# Designing a minibinder for a reverse transcriptase zinc-binding domain-containing protein

The binder covers a largely hydrophobic surface, built from short helices and bordered by polar and proline-rich loops. This surface belongs to the target, a reverse transcriptase zinc-binding domain-containing protein from Suillineae. The structures and binding effects described here are model predictions, and experiments might show something different.

Target sequence: MALRTRHAPLHHHLHRIGKVPSPHCPHCPDTNETVPHLLLDCPSYRRDRHALTAALGRKASSLPFLLSDPLATQPLVRFLNATGRFRKTFGEIPIPRPLPDQRR

Starting binder sequence: SRDREELELFGVQVLIQAFLQRARQRLPSSSAREIERIRRKAAKVFSGPSFKGRLRLKLRVVEDAKRLADRSDQELLKRIVAKARAKAREIAAQ

Structure prediction before any mutation:
């Protein structure tokens, strides 16, 4: 797990974000890097996105579901770790065990 | 920029959910109220449209969730060490 000092770098990082121009996606130079782009559109993450969709079906495209439903947490964390998008900010996000699928 | 701010807050929200789910899976059921309190606080402080609003509270929620997850990691490590020792004894007995 990340050490307590990680809170201090995260706090500083979040304060800086508002002063930096919006970056384009590093893989799609004509596109802003947004949450929908990361989750739904960026071709560089196509394989990672397929794994997320395989785990969650149609709900893989629902931000409210991804952020609120415990069934989404493990597949979403695996997706974000695989993309590496937050590795420099948080390190690896700890992966919880999968929850029992409600379809069982 | 707003797009970048929203992306970074999304990452923080996922981090909180990961910490809380890890805690749910490894801590005893007596911790459930504390976990749910932090979950409700996260839902409240992250529900607004403003990135900069309540930033100190957002970071406090991350810290609280991390403390729970760190406790749960200690419990998991105890189990992993116990299983490794049991397996070593099994091999030595062959």
């Amino acid at each position: 797990m990340a050490l307590r000092t990680r809170h201090a770098p995260l706090h500083h990082h979040l304060h800086r974000i508002g002063k930096v121009p919006s970056p384009h996606c590093p893989h799609c130079p004509d596109t802003n890097e947004t949450v929908p782009h990361l989750l739904l559109d960026c071709p560089s993450y196509r394989r990672d996105r397929h794994a997320l969709t395989a785990a969650l079906g149609r709900k893989a495209s629902s931000l409210p579901f991804l952020l609120s439903d415990p069934l989404a947490t493990q597949p979403l964390v695996r997706f974000l770790n695989a993309t590496g998008r937050f590795r420099k900010t948080f390190g690896e996000i700890p992966i919880p065990r999968p929850l029992p699928d409600q379809r069982r | 920029s707003r797009d970048r701010e929203e992306l970074e807050l999304f990452g923080v929200q996922v981090l909180i959910q990961a910490f809380l789910q890890r805690a749910r899976q490894r801590l005893p059921s007596s911790s459930a109220r504390e976990i749910e309190r932090i979950r409700r606080k996260a839902a409240k402080v992250f529900s607004g449209p403003s990135f900069k609003g309540r930033l100190r509270l957002k970071l406090r929620v991350v810290e609280d969730a991390k403390r729970l997850a760190d406790r749960s990691d200690q419990e998991l490590l105890k189990r992993i060490v116990a299983k490794a020792r049991a397996k070593a004894r099994e091999i030595a007995a062959q």

The 94-residue binder has four helices and makes most of its starting contacts through helix 1. Each candidate is built from the best design so far, called the parent, and compared with it. Changes are always in the binder, and target residues are labelled as such.

## Helix 1 along the target surface

Candidate 1. What do E6->D/L15->Y do in helix 1?

Result: They are predicted to weaken binding greatly. In the parent, E6 only grazes target V35, while L15 rests against target F90 and I93. The candidate has no reliable bound structure, perhaps because tyrosine's ring and hydroxyl fit poorly on that nonpolar patch.

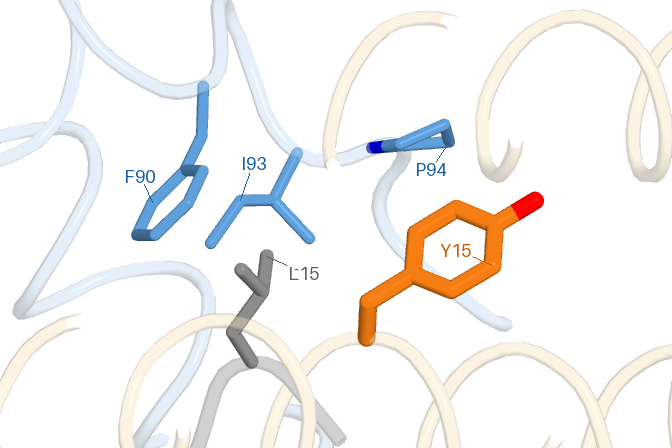
L15->Y near target F90, I93 and P94, with the old side chain gray, the new one orange and target residues blue. Dashes in these pictures mark polar contacts in a single prediction; the description keeps to bonds found in a majority of the models.

Candidate 2. How do the smaller side chains of E8->S/F19->V fare?

Result: The pair is computed to be highly unfavorable. E8 forms a salt bridge with target R85 and a hydrogen bond with target H13, and F19 lies against target P94. Serine lacks the charge and valine the reach, which may explain why no convincing complex emerges.

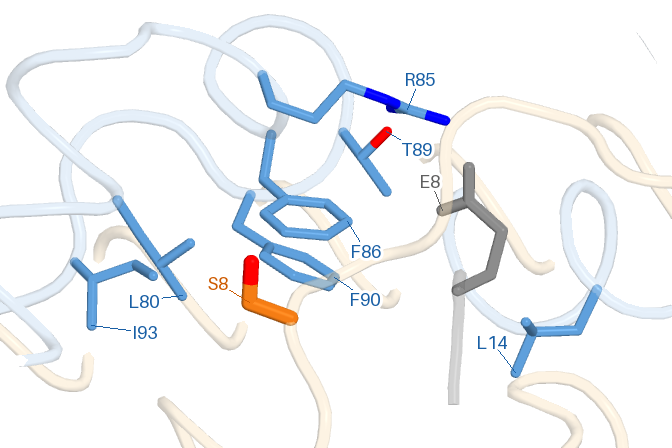
E8->S on the parent's pose, near target R85, F86 and F90.

Candidate 3. What follows from E5->H/L7->Q/Q25->L, spread along helix 1?

Result: The set is predicted to be severely damaging, and its placement is uncertain. E5 touches target G18, L7 meets target E33, V35 and F86, and Q25 hydrogen-bonds to the backbone of target R97. Glutamine puts an amide on a mostly nonpolar spot, and leucine's side chain cannot hydrogen-bond, so either could contribute.

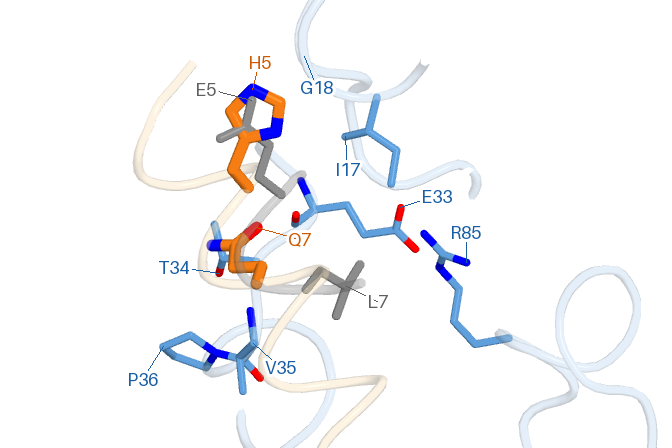
L7->Q/E5->H on the parent's pose, with target G18, E33 and V35.

Candidate 4. What is the effect of A18->E/D73->E?

Result: Binding is predicted to weaken sharply. A18, in helix 1, lightly touches target T73, V77, I93 and P94, while D73 sits in a loop with no lasting target contact. No dependable pose is found. Position 18 may have little room for a long, charged side chain.

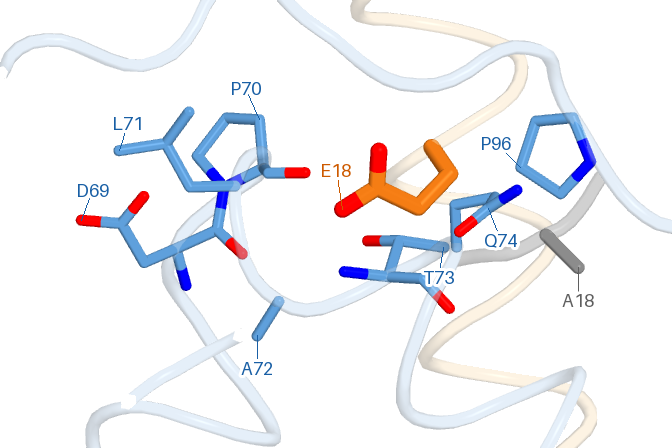
A18->E on the parent's pose, near target T73, Q74 and P96.

## The N-terminal turns and the aliphatic patch

Candidate 5. How does the binder respond to D3->R/V62->N/L76->E?

Result: The combination is computed to be unfavorable. R3 still touches target N32 and T34 but loses the aspartate's hydrogen bond to target N32. N62 only brushes target L10, and position 76 has no steady target contact before or after. The missing bond may matter, as may replacing hydrophobic residues in helices 3 and 4.

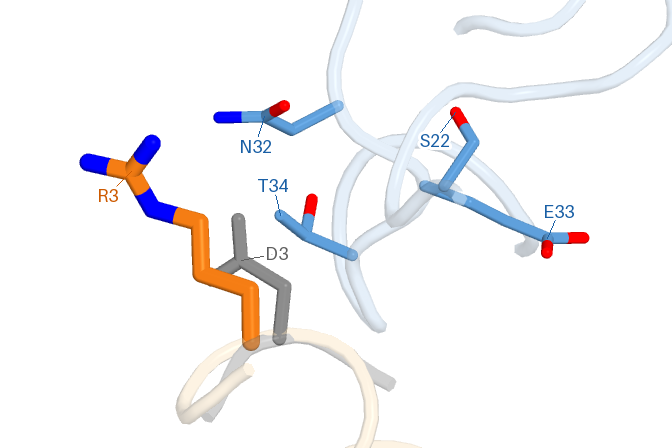
D3->R beside target N32, E33 and T34.

Candidate 6. What happens with F10->K/A69->L?

Result: A large loss of binding is predicted, with no trustworthy pose. F10 nestles among target V35, L39, L67, L76 and L80, whereas A69, in helix 3, is off the interface. Burying a lysine charge in that hydrophobic pocket is the likeliest cost.

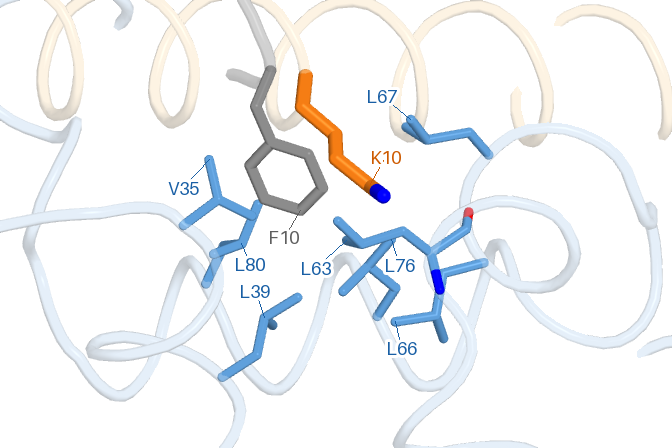
F10->K on the parent's pose, among target V35, L39, L67, L76 and L80.

Candidate 7. What about E5->Q/F10->W?

Result: These changes are computed to be strongly unfavorable. Glutamine removes a charge beside target G18, and tryptophan puts a larger ring system in F10's pocket. The binder cannot be placed with confidence. Together with the lysine candidate, this suggests that the pocket selects for size as well as hydrophobicity.

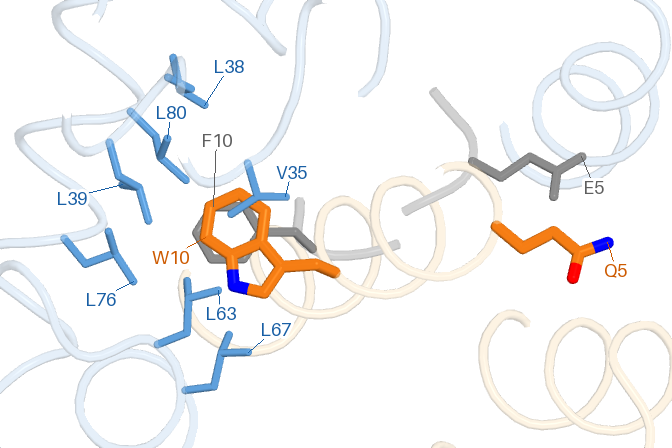
F10->W/E5->Q on the parent's pose, with target V35, L38, L39 and L80.

Candidate 8. How does D3->R/L15->H compare with the parent?

Result: It is predicted to be very damaging. Candidate 5 keeps a defined pose with R3, but this one does not. Suspicion therefore falls on histidine, whose polar ring, like tyrosine's, may be a poor substitute for leucine against target F90 and I93.

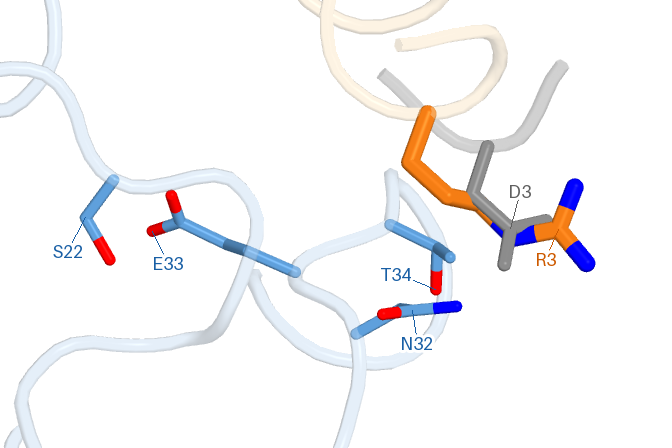
D3->R with target S22, N32, E33 and T34.

Candidate 9. What comes of L7->I/R67->S?

Result: The pair is predicted to strengthen binding, and this candidate becomes the parent. I7 keeps leucine's contacts with target E33, V35 and F86 and adds target T34 and L38. F10 now also reaches target L38, and Q13 gains a hydrogen bond to the backbone of target L67.

Position 67, in the binder's helix 3, has no steady target contact either way. Isoleucine's branching near the backbone plausibly gives a closer fit, although neither change is tested alone.

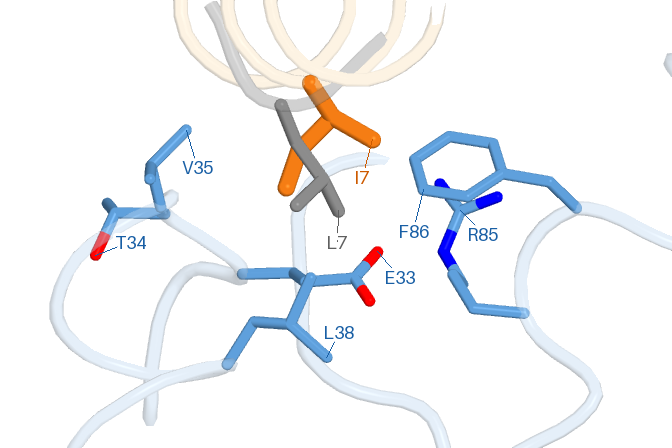
L7->I among target E33, T34, V35, L38 and F86.

## Polar contacts along helix 1

Candidate 10. What do D3->S/Q21->P do toward opposite ends of helix 1?

Result: They are computed to be very unfavorable, leaving the pose unresolved. D3 hydrogen-bonds to target N32, and Q21 lies against target T73, P96 and L99 while bonding to the backbone of target P70. Proline cannot make that bond and probably distorts the helix.

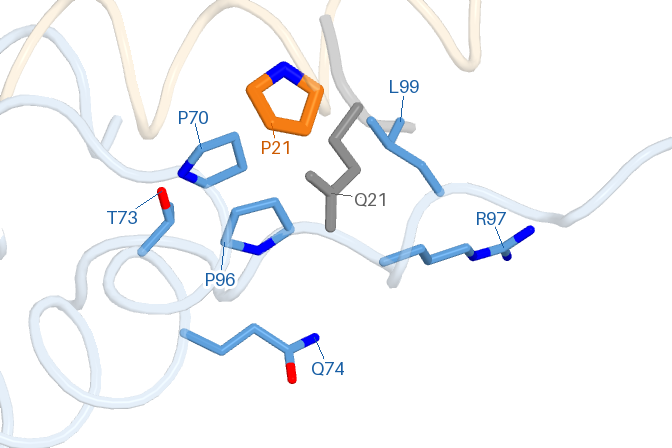
Q21->P near target P70, T73, P96 and L99.

Candidate 11. How does R4->K/I7->A affect the interface?

Result: Binding is predicted to weaken. R4 only skims target S22, whereas K4 touches target P23, hydrogen-bonds to the backbone of target H24 and forms a salt bridge with target E33, though close to the like charge of target R85. A7 barely reaches isoleucine's partners, and Q13 loses its backbone bond. The lost packing seems to outweigh the new polar contacts.

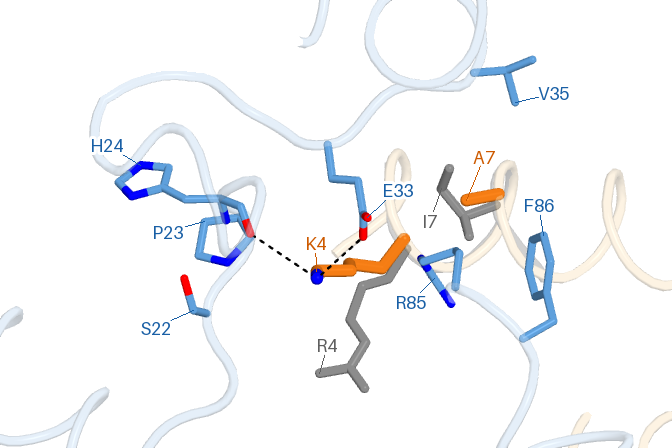
I7->A/R4->K with target P23, H24, E33, V35, R85 and F86.

Candidate 12. What is the outcome of R4->N/R39->L?

Result: The pair is predicted to be highly damaging, with no credible bound arrangement. R4 sits lightly on target S22, and R39, in helix 2, lightly on target S68 and P70. Both changes remove a positive charge, but such faint contacts do not explain the size of the loss.

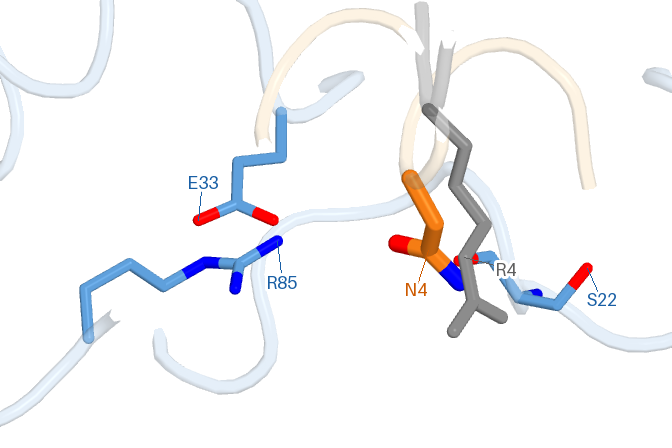
R4->N on the parent's pose, near target S22, E33 and R85.

Candidate 13. And R4->V/Q17->K/R39->L?

Result: This set is computed to be strongly unfavorable. Q17, midway along helix 1, rests on target L67 and hydrogen-bonds to its backbone. Without a reliable pose, the lysine's contacts are unknown. The same two arginines are removed as in candidate 12, so the loss cannot be pinned on K17.

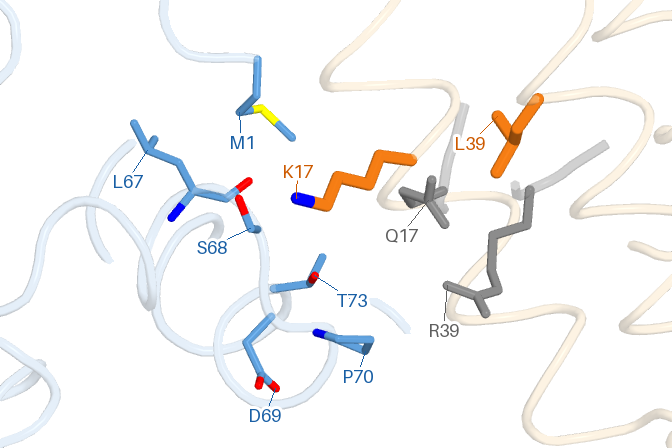
Q17->K/R39->L near target L67, S68, D69 and P70.

## The flanking helices and the interface rim

Candidate 14. What do I80->M/K83->N do in helix 4?

Result: They are predicted to weaken binding substantially, and no clear pose remains. I80 contacts target F90, while K83 lies along target T89 and hydrogen-bonds to its backbone. Asparagine may be too short for that bond, and flexible methionine may pack less firmly than isoleucine.

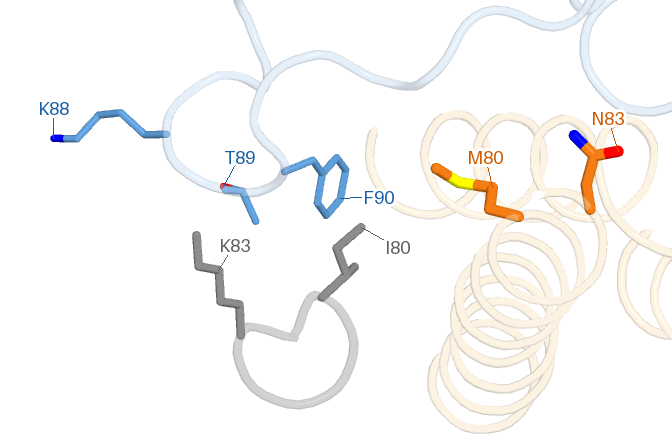
I80->M/K83->N on the parent's pose, beside target K88, T89 and F90.

Candidate 15. How do D3->E/I7->L/R22->Q fare?

Result: Together they are computed to be highly unfavorable. E3 loses the hydrogen bond to target N32, L7 loses target T34, and Q22 keeps target P96 but loses target P94. F10 also parts from target L38, and Q21 switches its backbone bond from target P70 to R97. Several modest losses may add up, even where charge or hydrophobicity is conserved.

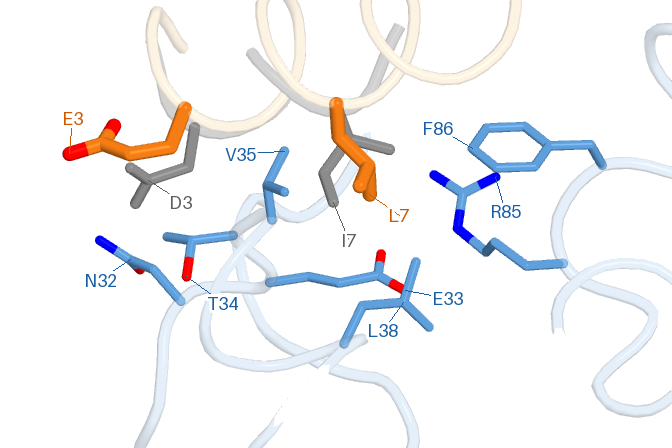
I7->L/D3->E with target N32, T34, V35, L38 and F86.

Candidate 16. What follows from D3->M/R39->L/A43->G?

Result: The effect is predicted to be severely damaging. The binder shifts, and M3 lies against target S22 and P23 in place of target N32 and T34. L39 and G43 make no steady target contact. Despite new contacts from R4 and R22, I7 loses target L38 and Q13 loses its backbone bond. D3 may help hold helix 1 in register, and glycine could also loosen helix 2.

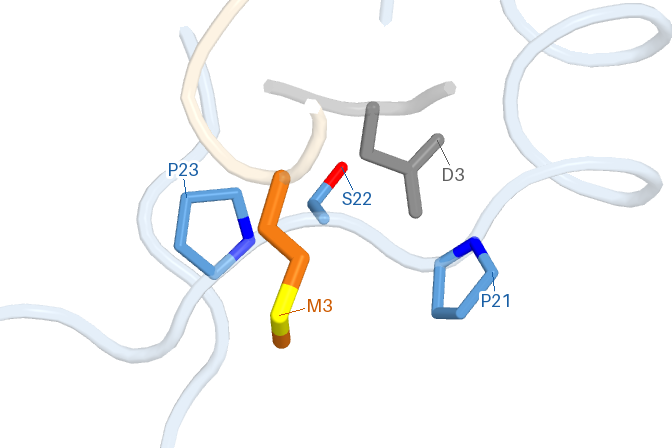
D3->M near target P21, S22 and P23, with the parent laid onto the candidate's pose.

## The target's proline-containing loops

Candidate 17. What is the effect of Q17->K/R22->L/G48->L?

Result: The set is predicted to be advantageous, and it becomes the parent. Where Q17 engages only target L67, K17 lies against target L67, T73 and L76 and hydrogen-bonds to target T73 and the backbones of target L66 and D69. Lysine seems well suited here, with a hydrocarbon stem for packing and an ammonium tip for several oxygen acceptors.

L22 keeps target P96 but loses target P94, and L48, in a loop, makes no steady target contact. Elsewhere, F46 gains target P64, I80 gains target P94, and Q21's backbone bond moves from target P70 to R97, while D3 releases target T34 and F19 releases target P94. No change is isolated, so the credit belongs to the set.

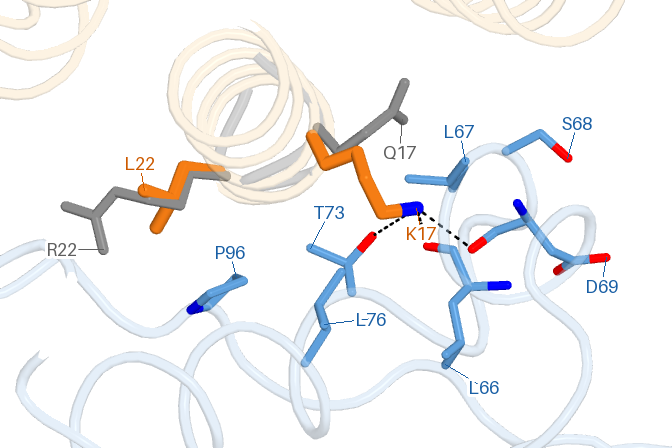
Q17->K/R22->L with target L66, L67, D69, T73, L76 and P96.

Candidate 18. How does the binder respond to Q25->R/F46->Y?

Result: Binding is predicted to weaken greatly, and the pose becomes uncertain. Q25 lies against target R97 and bonds to its backbone, so arginine would bring two positive charges together. Tyrosine adds a hydroxyl where F46, in helix 2, meets target P64. Either could be costly.

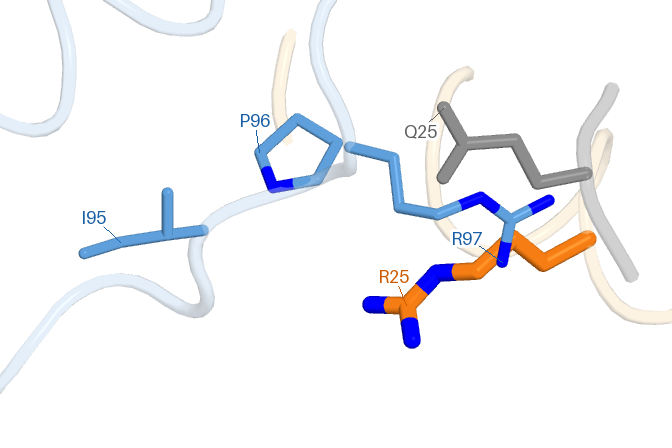
Q25->R on the parent's pose, beside target I95, P96 and R97.

Candidate 19. What happens with Q21->H/P49->I/R71->D?

Result: The combination is computed to be very unfavorable, without a dependable complex. Histidine may not reproduce Q21's fit against target T73, P96 and L99 or its bond to the backbone of target R97. Loop residue P49 and helix 3 residue R71 have no steady target contacts, but replacing them could disturb the fold.

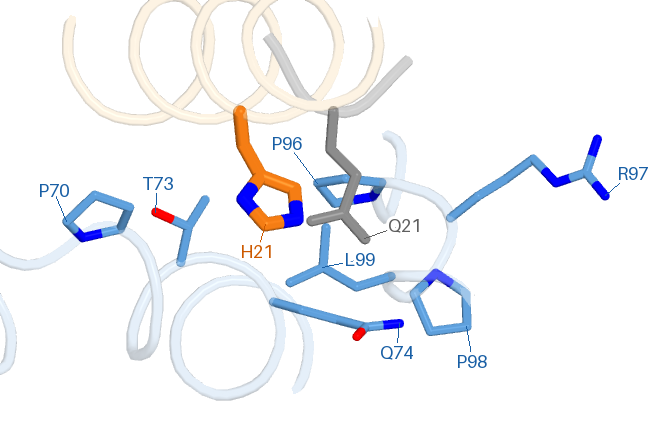
Q21->H among target T73, P96, R97 and L99.

## The complete interface

Candidate 17 is the best design overall and is predicted to bind far more strongly than the start, with a confidently modelled interface. It carries L7->I/R67->S and Q17->K/R22->L/G48->L.

Final binder sequence: SRDREEIELFGVQVLIKAFLQLARQRLPSSSAREIERIRRKAAKVFSLPSFKGRLRLKLRVVEDAKSLADRSDQELLKRIVAKARAKAREIAAQ

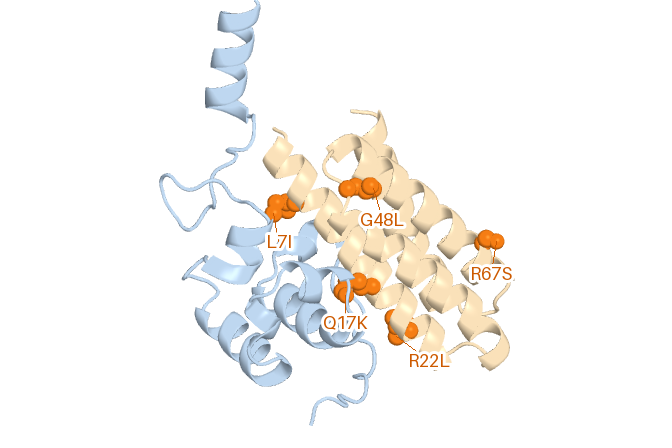
The final complex, with the target pale blue, the binder pale orange and side chains that differ from the start as orange spheres.

## What this target wants from a binder

The predictions favor a helix with a closely fitted hydrophobic face: isoleucine at 7 against target V35, L38 and F86, phenylalanine at 10 in the aliphatic pocket, valine at 14 on target L80, and leucine at 15 on target F90 and I93. Position 18 appears to need a small side chain.

Along that face, they favor hydrogen-bonding side chains of suitable length. D3 bonds to target N32, Q13 and K17 to the target backbone from L66 to D69, and Q21 and Q25 to the backbone of target R97. At the edges, L22, R39, F46, L76 and I80 rest on target prolines, and K83 and K87 on target F90.

The predictions argue against polar or charged groups at 7, 10 and 15, shrinking position 7, enlarging 10 or 18, and proline within helix 1. Candidates that replace D3, R4, Q21, Q25 or R39 also fare worse. Every candidate combines changes, so these preferences for individual positions remain inferences.